The target is a CXXX repeat peptide modification system protein from Tissierella carlieri, and the sequence used may represent a single domain of it. The site considered here consists of helical surface and a short loop, and the binder is an antibody Fv, numbered sequentially along each chain. All structures and outcomes described are model predictions, and none comes from experiment.

Target sequence: MWKLNGEEFKEIEDLFEKKIALKNLTKIVDADNQKLYDKLIKYYSKTVHQFNFWWDNMVKKYNWEMNN

Starting design: VH: EVKLEESGGGLVQPGGSMKLSCAASGFTSNPPFRDWVRQSPEKGLEWVAEIDQIGDSYATNYAESVKGRFTISRDDSRSVVYLQMNNLKPEDTGIYYCTGNHFMYWGQGTTLTVSS VL: DIVLTQSPASLAVSLGQRATISCRASESVSGNGYNFLNWFQQKAGQPPKFLIYAASKLYSGVPARFSGSGSGTDFSLIIHPVEEDDTAVYFCQQSLTDPPTFGGGTKLEIK

Predicted structure:
Amino acid sequence: MWKLNGEEFKEIEDLFEKKIALKNLTKIVDADNQKLYDKLIKYYSKTVHQFNFWWDNMVKKYNWEMNN
Amino acid sequence: EVKLEESGGGLVQPGGSMKLSCAASGFTSNPPFRDWVRQSPEKGLEWVAEIDQIGDSYATNYAESVKGRFTISRDDSRSVVYLQMNNLKPEDTGIYYCTGNHFMYWGQGTTLTVSS
Amino acid sequence: DIVLTQSPASLAVSLGQRATISCRASESVSGNGYNFLNWFQQKAGQPPKFLIYAASKLYSGVPARFSGSGSGTDFSLIIHPVEEDDTAVYFCQQSLTDPPTFGGGTKLEIK
Repeated sequence: MWKLNGEEFKEIEDLFEKKIALKNLTKIVDADNQKLYDKLIKYYSKTVHQFNFWWDNMVKKYNWEMNN
Repeated sequence: EVKLEESGGGLVQPGGSMKLSCAASGFTSNPPFRDWVRQSPEKGLEWVAEIDQIGDSYATNYAESVKGRFTISRDDSRSVVYLQMNNLKPEDTGIYYCTGNHFMYWGQGTTLTVSS
Repeated sequence: DIVLTQSPASLAVSLGQRATISCRASESVSGNGYNFLNWFQQKAGQPPKFLIYAASKLYSGVPARFSGSGSGTDFSLIIHPVEEDDTAVYFCQQSLTDPPTFGGGTKLEIK
């Protein structure tokens, strides 16, 4: 069975929570405040990218450990 | 000022297909979160589908009742969102609204009637 | 799916009086100190119109006589004083848990 170590789990959990929190903020801020909303959208998109990057790295690490 | 405008509704037989369009105008930039919501006397307001812009890609999600039959897409260069509806059922009858930014903006709606 | 139950189904209120519309969610729609509950107004022959977001925040251009309150599972829309233009159906809507869902509506008439 493939298991994350404690540090890896903490890093992924923190990114996941940040991603969810940022999407939820897009639901409760006034989109008519364009400058603020655009900054929020950019930060959300960056966080989604960071989460996907860490996830892809974890998949690669898991596959390497299986083959060695 | 800001405007969403649906088109493409009409009468269609069960099992048929229809494509709805939603043109956006007056926005400084295309709203990243776009949805279709339908309204009928029987079910009231019912969310149908979403398409969200995430960087250079899109994420879609669908109501369980339409999964596999409906496809949402968008062309941001033309500021248009589409809803392709296949294998239509009488239960799909209603007014279809396109929306933006988590239901903050609504179009006037286009009516779909699925009947023999 | 989170079910939103509105009450009453309809009410008639005298001009200048207070209207209170209730929305009860089958599960909490609050997270991290925020309420993911919106209110909409729909007049006959028109699409829904965004009124209140985050349970209590007025959308730009909405008159101050509209207000919202509540948290968790119990929410209220208050219109005071009611005006003739307020004749409409009012809907609550939640966005915390996918899929987003809407209440069944409350019809407000001015006597």

The first candidate puts leucine in place of heavy-chain Asn101, in CDR-H3, and is predicted to bind less strongly than the starting design. Neither can be placed on the target with confidence, so contacts offer no explanation. The starting design remains the parent sequence, the best so far.

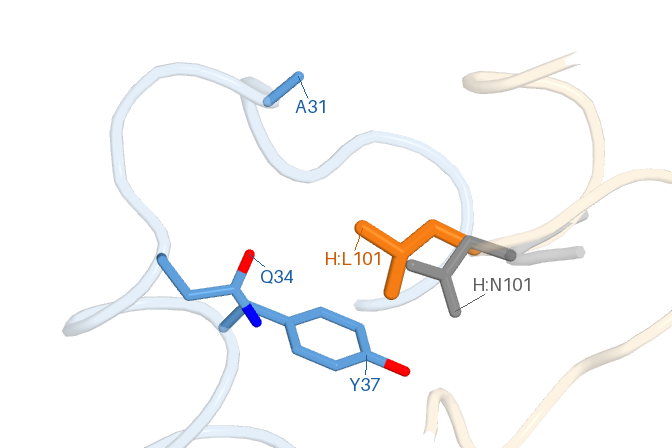
Leucine in place of heavy-chain Asn101 is shown with target Ala31, Gln34 and Tyr37, with the old side chain gray, the new one orange and the target blue. Dashes in these pictures mark polar contacts in a single prediction; a bond that most other predictions lack is treated as absent in the text.

With valine in place of heavy-chain Pro32 (CDR-H1) and glutamate in place of heavy-chain Asp52 (CDR-H2), predicted engagement intensifies. A credible pose emerges, in which Val32 rests against target Ile41, while Glu52 forms a salt bridge with target Lys23 and both packs against and hydrogen-bonds to target Tyr44. Valine may free the loop from proline's constraint, and glutamate reaches farther than aspartate, but their contributions cannot be separated. Both enter the parent sequence.

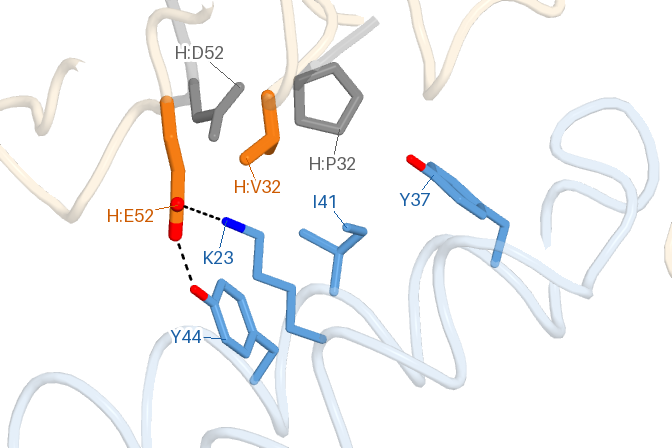
Valine in place of heavy-chain Pro32 and glutamate in place of heavy-chain Asp52 are shown with target Lys23, Tyr37, Ile41 and Tyr44.

Introducing methionine in place of heavy-chain Ile54 (CDR-H2) and leucine in place of heavy-chain His102 (CDR-H3) strongly disfavors modelled binding, and the pose becomes uncertain. In the parent, Ile54 touches target Val48, and His102 lies against target Thr26 and Lys27, hydrogen-bonding to the threonine. Leucine's side chain cannot make that bond, although the flexible methionine may also be responsible. The parent is kept.

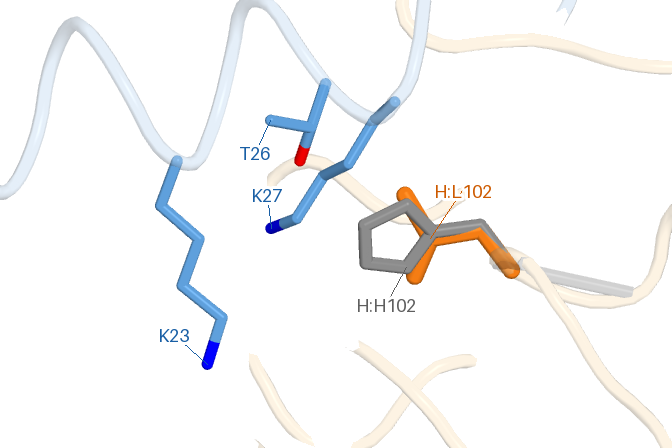
Leucine in place of heavy-chain His102, overlaid on the parent's pose, is shown with target Lys23, Thr26 and Lys27.

With glutamine in place of heavy-chain Phe33 (CDR-H1) and tyrosine in place of heavy-chain Asn101, computed association deteriorates sharply. The parent's Phe33 covers target Lys23, Thr26, Ile41 and Tyr44, while Asn101 touches target Ala31 and Tyr37 and hydrogen-bonds to the latter. The candidate has no reliable pose, perhaps because polar glutamine replaces a central ring poorly, or because tyrosine crowds its neighbors. Neither is retained.

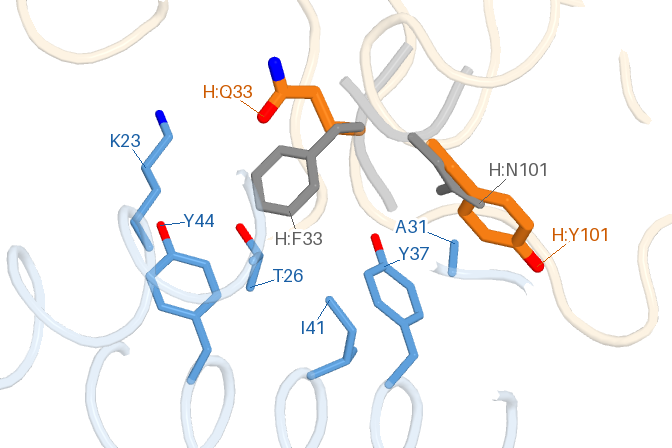
Glutamine in place of heavy-chain Phe33 and tyrosine in place of heavy-chain Asn101, overlaid on the parent's pose, are shown with target Lys23, Thr26, Ala31, Tyr37, Ile41 and Tyr44.

The likely effect of aspartate in place of light-chain Tyr53 (framework), together with tyrosine in place of light-chain Ser95 (CDR-L3), is that predicted binding becomes much weaker. Tyr53 ordinarily lies along target Ile28, Val29 and Asp30, and Ser95 makes a backbone hydrogen bond to target Lys27. Aspartate removes a ring and could repel target Asp30, while tyrosine adds considerable bulk. Either might explain why the pose is no longer dependable, and both are discarded.

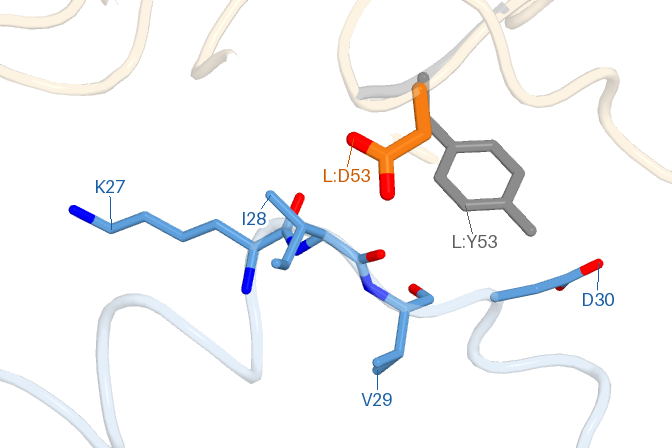
Aspartate in place of light-chain Tyr53, overlaid on the parent's pose, is shown with target Lys27, Ile28, Val29 and Asp30.

Given tryptophan in place of heavy-chain Phe33, the binder is expected to bind more strongly. The larger ring keeps the contacts with target Lys23, Thr26, Ile41 and Tyr44, and plausibly fills this surface more completely. Elsewhere in the heavy chain, Ile54 gains contact with target Tyr44 and Ser45, and Ser57 hydrogen-bonds to target Asn52, although Glu52 loses its salt bridge and Asn101 its packing against target Tyr37. Trp33 is carried forward.

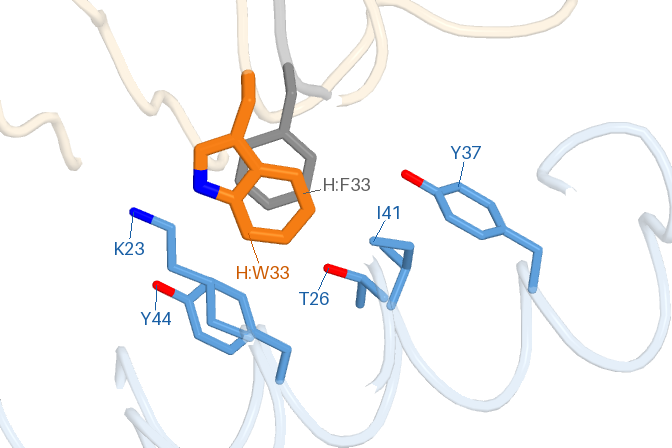
Tryptophan in place of heavy-chain Phe33 is shown with target Lys23, Thr26, Tyr37, Ile41 and Tyr44.

With threonine in place of light-chain Phe36 (CDR-L1), predicted engagement fades markedly and no convincing pose remains. The phenylalanine spans target Asn24, Lys27 and Ile28, a surface that the small, polar threonine probably cannot cover. The parent keeps Phe36.

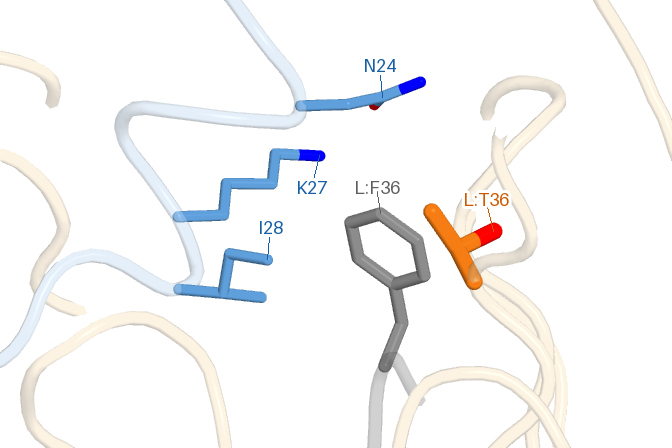
Threonine in place of light-chain Phe36 is shown with target Asn24, Lys27 and Ile28.

Leucine in place of heavy-chain Ile54 strongly disfavors modelled binding. Isoleucine sits against target Tyr44, Ser45 and Val48, whereas the candidate cannot be positioned reliably. The two side chains differ only in branching, so shape may matter in this parent, but the contacts do not account for so large an effect. Ile54 stays.

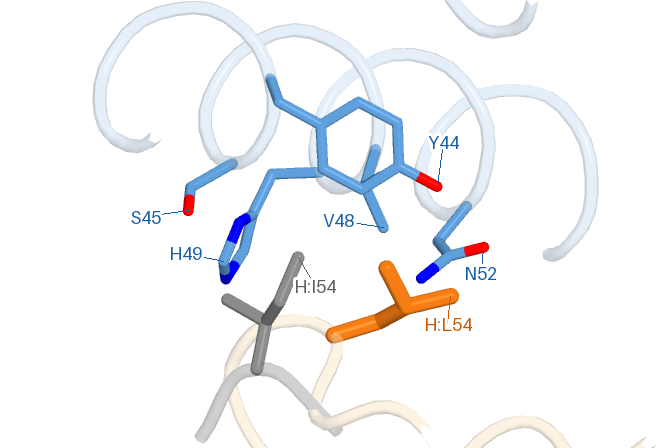
Leucine in place of heavy-chain Ile54, overlaid on the parent's pose, is shown with target Tyr44, Ser45, Val48, His49 and Asn52.

With tyrosine in place of heavy-chain Trp33 and proline in place of light-chain Ser95, computed association deteriorates and the pose is in doubt. Tyrosine offers less ring surface to the patch around target Ile41 and Tyr44. Proline constrains the backbone where Ser95 touches and hydrogen-bonds to target Lys27. Either could be the cause, and the parent is unchanged.

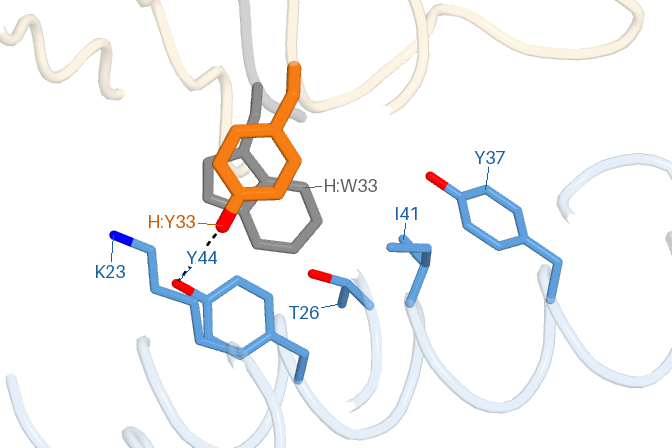
Tyrosine in place of heavy-chain Trp33 is shown with target Lys23, Thr26, Tyr37, Ile41 and Tyr44.

With threonine in place of heavy-chain Ser57 (CDR-H2) and tryptophan in place of light-chain Tyr59 (CDR-L2), binding is predicted to be far weaker. In the parent, Ser57 hydrogen-bonds to target Asn52, and Tyr59 lies against target Asp30 and Asp32, hydrogen-bonding to the latter. The added bulk at either position, or the missing tyrosine hydroxyl, may explain the lack of a trustworthy pose. Both are set aside.

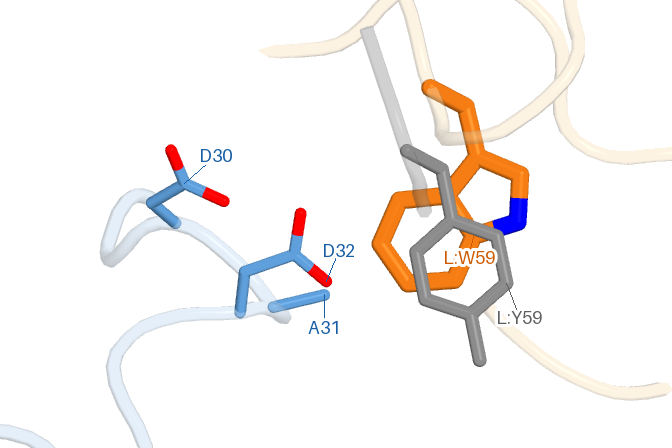
Tryptophan in place of light-chain Tyr59 is shown with target Asp30, Ala31 and Asp32.

Given glycine in place of heavy-chain Glu50 (CDR-H2) and tryptophan in place of light-chain Tyr53, the binder is expected to bind much less strongly. Glycine removes the carboxylate that pairs with target Lys23, and tryptophan may fit poorly where tyrosine meets target Ile28, Val29 and Asp30. With no secure pose to distinguish these explanations, neither substitution is kept.

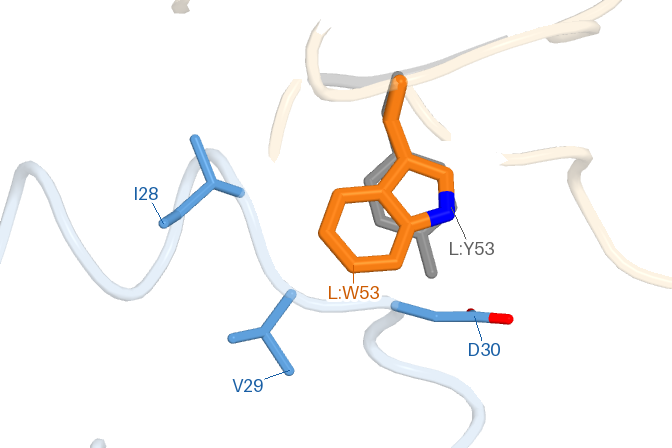
Tryptophan in place of light-chain Tyr53, overlaid on the parent's pose, is shown with target Ile28, Val29 and Asp30.

With threonine in place of heavy-chain Val32, predicted engagement fades and the placement becomes unreliable. Threonine nearly matches valine in shape but exchanges a methyl for a hydroxyl, which suggests that the contact with target Ile41 prefers a nonpolar partner. Val32 is retained.

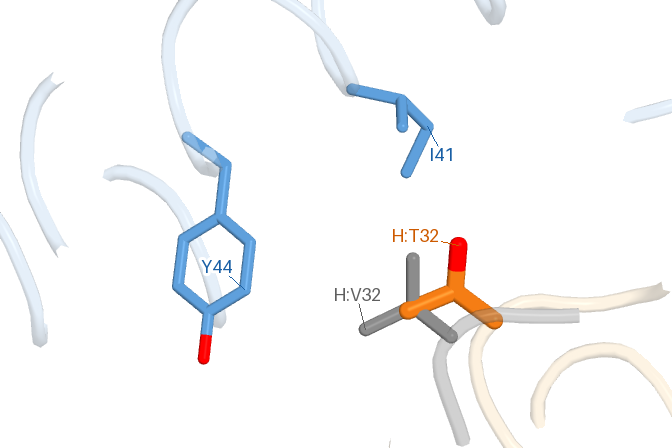
Threonine in place of heavy-chain Val32 is shown with target Ile41 and Tyr44.

Introducing arginine in place of light-chain Ser60 (CDR-L2) and aspartate in place of light-chain Ser95 favors modelled binding. Where Ser60 hydrogen-bonds to target Asp30, Arg60 instead bonds to the backbone of target Ala31 and forms a salt bridge with target Asp32. Asp95 preserves serine's contacts with target Lys27 and adds a salt bridge to it. Light-chain Tyr53 also gains contact with target Ala31, and heavy-chain His102 with target Lys23, while heavy-chain Asn101, Met104 and Tyr105 give up contacts with the target loop. Charge complementarity plausibly underlies the gain, though neither substitution is tested alone. Both join the parent sequence.

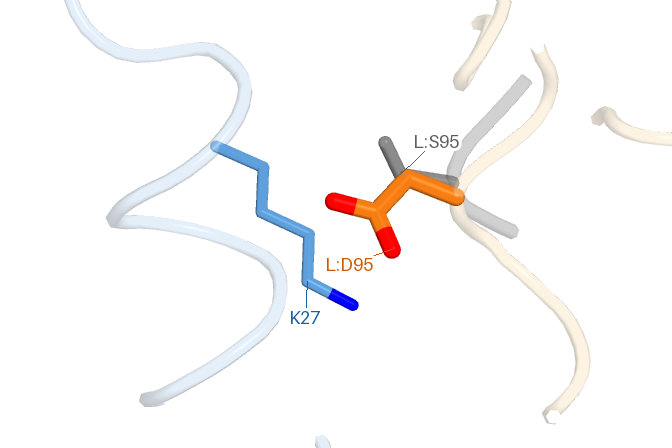
Aspartate in place of light-chain Ser95 is shown with target Lys27.

With tyrosine in place of heavy-chain Arg34 (CDR-H1) and lysine in place of heavy-chain Asn101, computed association improves. Asn101 only grazes target Tyr37 in this parent, whereas Lys101 packs against it, presumably through its long, flexible chain. Position 34 makes no consistent target contact before or after, but an indirect contribution cannot be excluded. Both are carried forward.

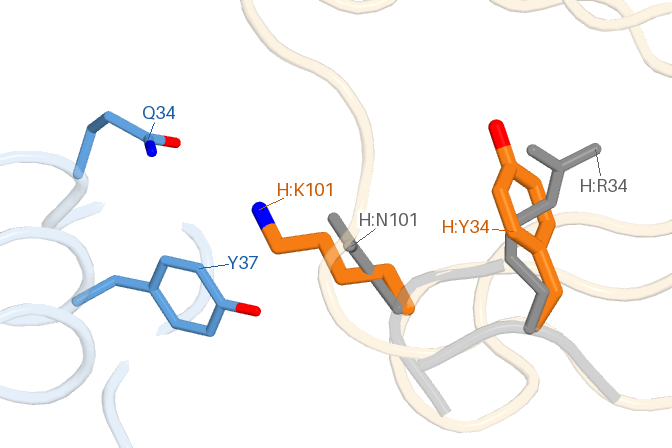
Tyrosine in place of heavy-chain Arg34 and lysine in place of heavy-chain Asn101 are shown with target Gln34 and Tyr37.

The likely effect of leucine in place of both heavy-chain Ile54 and heavy-chain Phe103 (CDR-H3) is that predicted binding stays about the same. Leu54 keeps isoleucine's contacts with target Tyr44, Ser45 and Val48 but not His49, and light-chain Asp95 loses its salt bridge. Neither residue at position 103 touches the target consistently. The earlier penalty for Leu54 therefore appears to depend on context, whether the altered parent or the accompanying Leu103. The parent is kept.

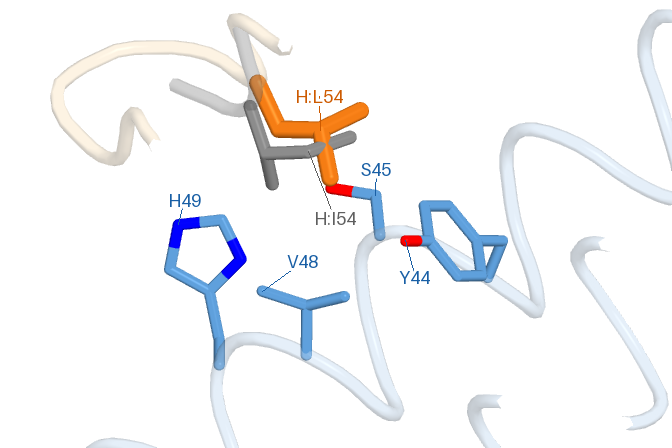
Leucine in place of heavy-chain Ile54 is shown with target Tyr44, Ser45, Val48 and His49.

The best design overall thus carries Val32, Trp33, Tyr34, Glu52 and Lys101 in the heavy chain, with Arg60 and Asp95 in the light chain. It is predicted to bind far better than the starting design, although its interface is modelled with only moderate confidence.

Final design: VH: EVKLEESGGGLVQPGGSMKLSCAASGFTSNPVWYDWVRQSPEKGLEWVAEIEQIGDSYATNYAESVKGRFTISRDDSRSVVYLQMNNLKPEDTGIYYCTGKHFMYWGQGTTLTVSS VL: DIVLTQSPASLAVSLGQRATISCRASESVSGNGYNFLNWFQQKAGQPPKFLIYAASKLYRGVPARFSGSGSGTDFSLIIHPVEEDDTAVYFCQQDLTDPPTFGGGTKLEIK

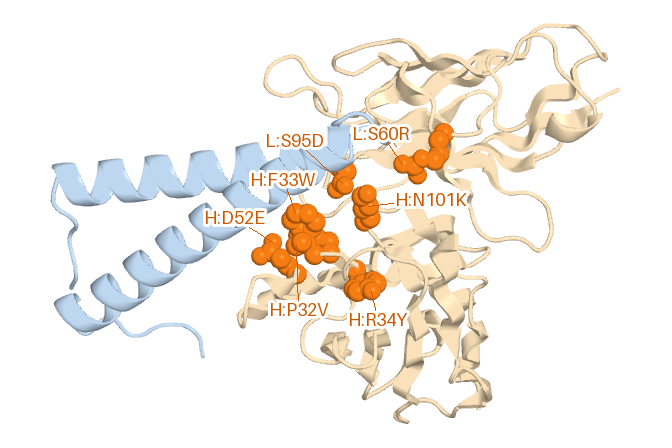
The whole final complex is shown with the target pale blue, the binder pale orange and side chains that differ from the start as orange spheres.

Against this target, the predictions favor nonpolar packing bordered by complementary charges. In the heavy chain, they favor tryptophan at 33 over target Lys23, Thr26, Ile41 and Tyr44, valine at 32 against target Ile41, and a branched aliphatic residue at 54, most dependably isoleucine, near target Val48. Glutamates at 50 and 52 and histidine at 102 supply polar partners for target Lys23, Tyr44 and Thr26 respectively, and lysine at 101 rests on target Tyr37. In the light chain, Tyr34, Phe36 and Tyr53 surround target Ile28, Lys57 and Arg60 meet the acidic target Asp30 and Asp32, and Asp95 pairs with target Lys27.

The clearest substitutions to avoid are polar replacements for heavy-chain Val32 and light-chain Phe36. On the more limited evidence of paired substitutions, the predictions also discourage removing heavy-chain Glu50 or His102, replacing light-chain Tyr53 or Tyr59, and placing tyrosine or proline at light-chain position 95.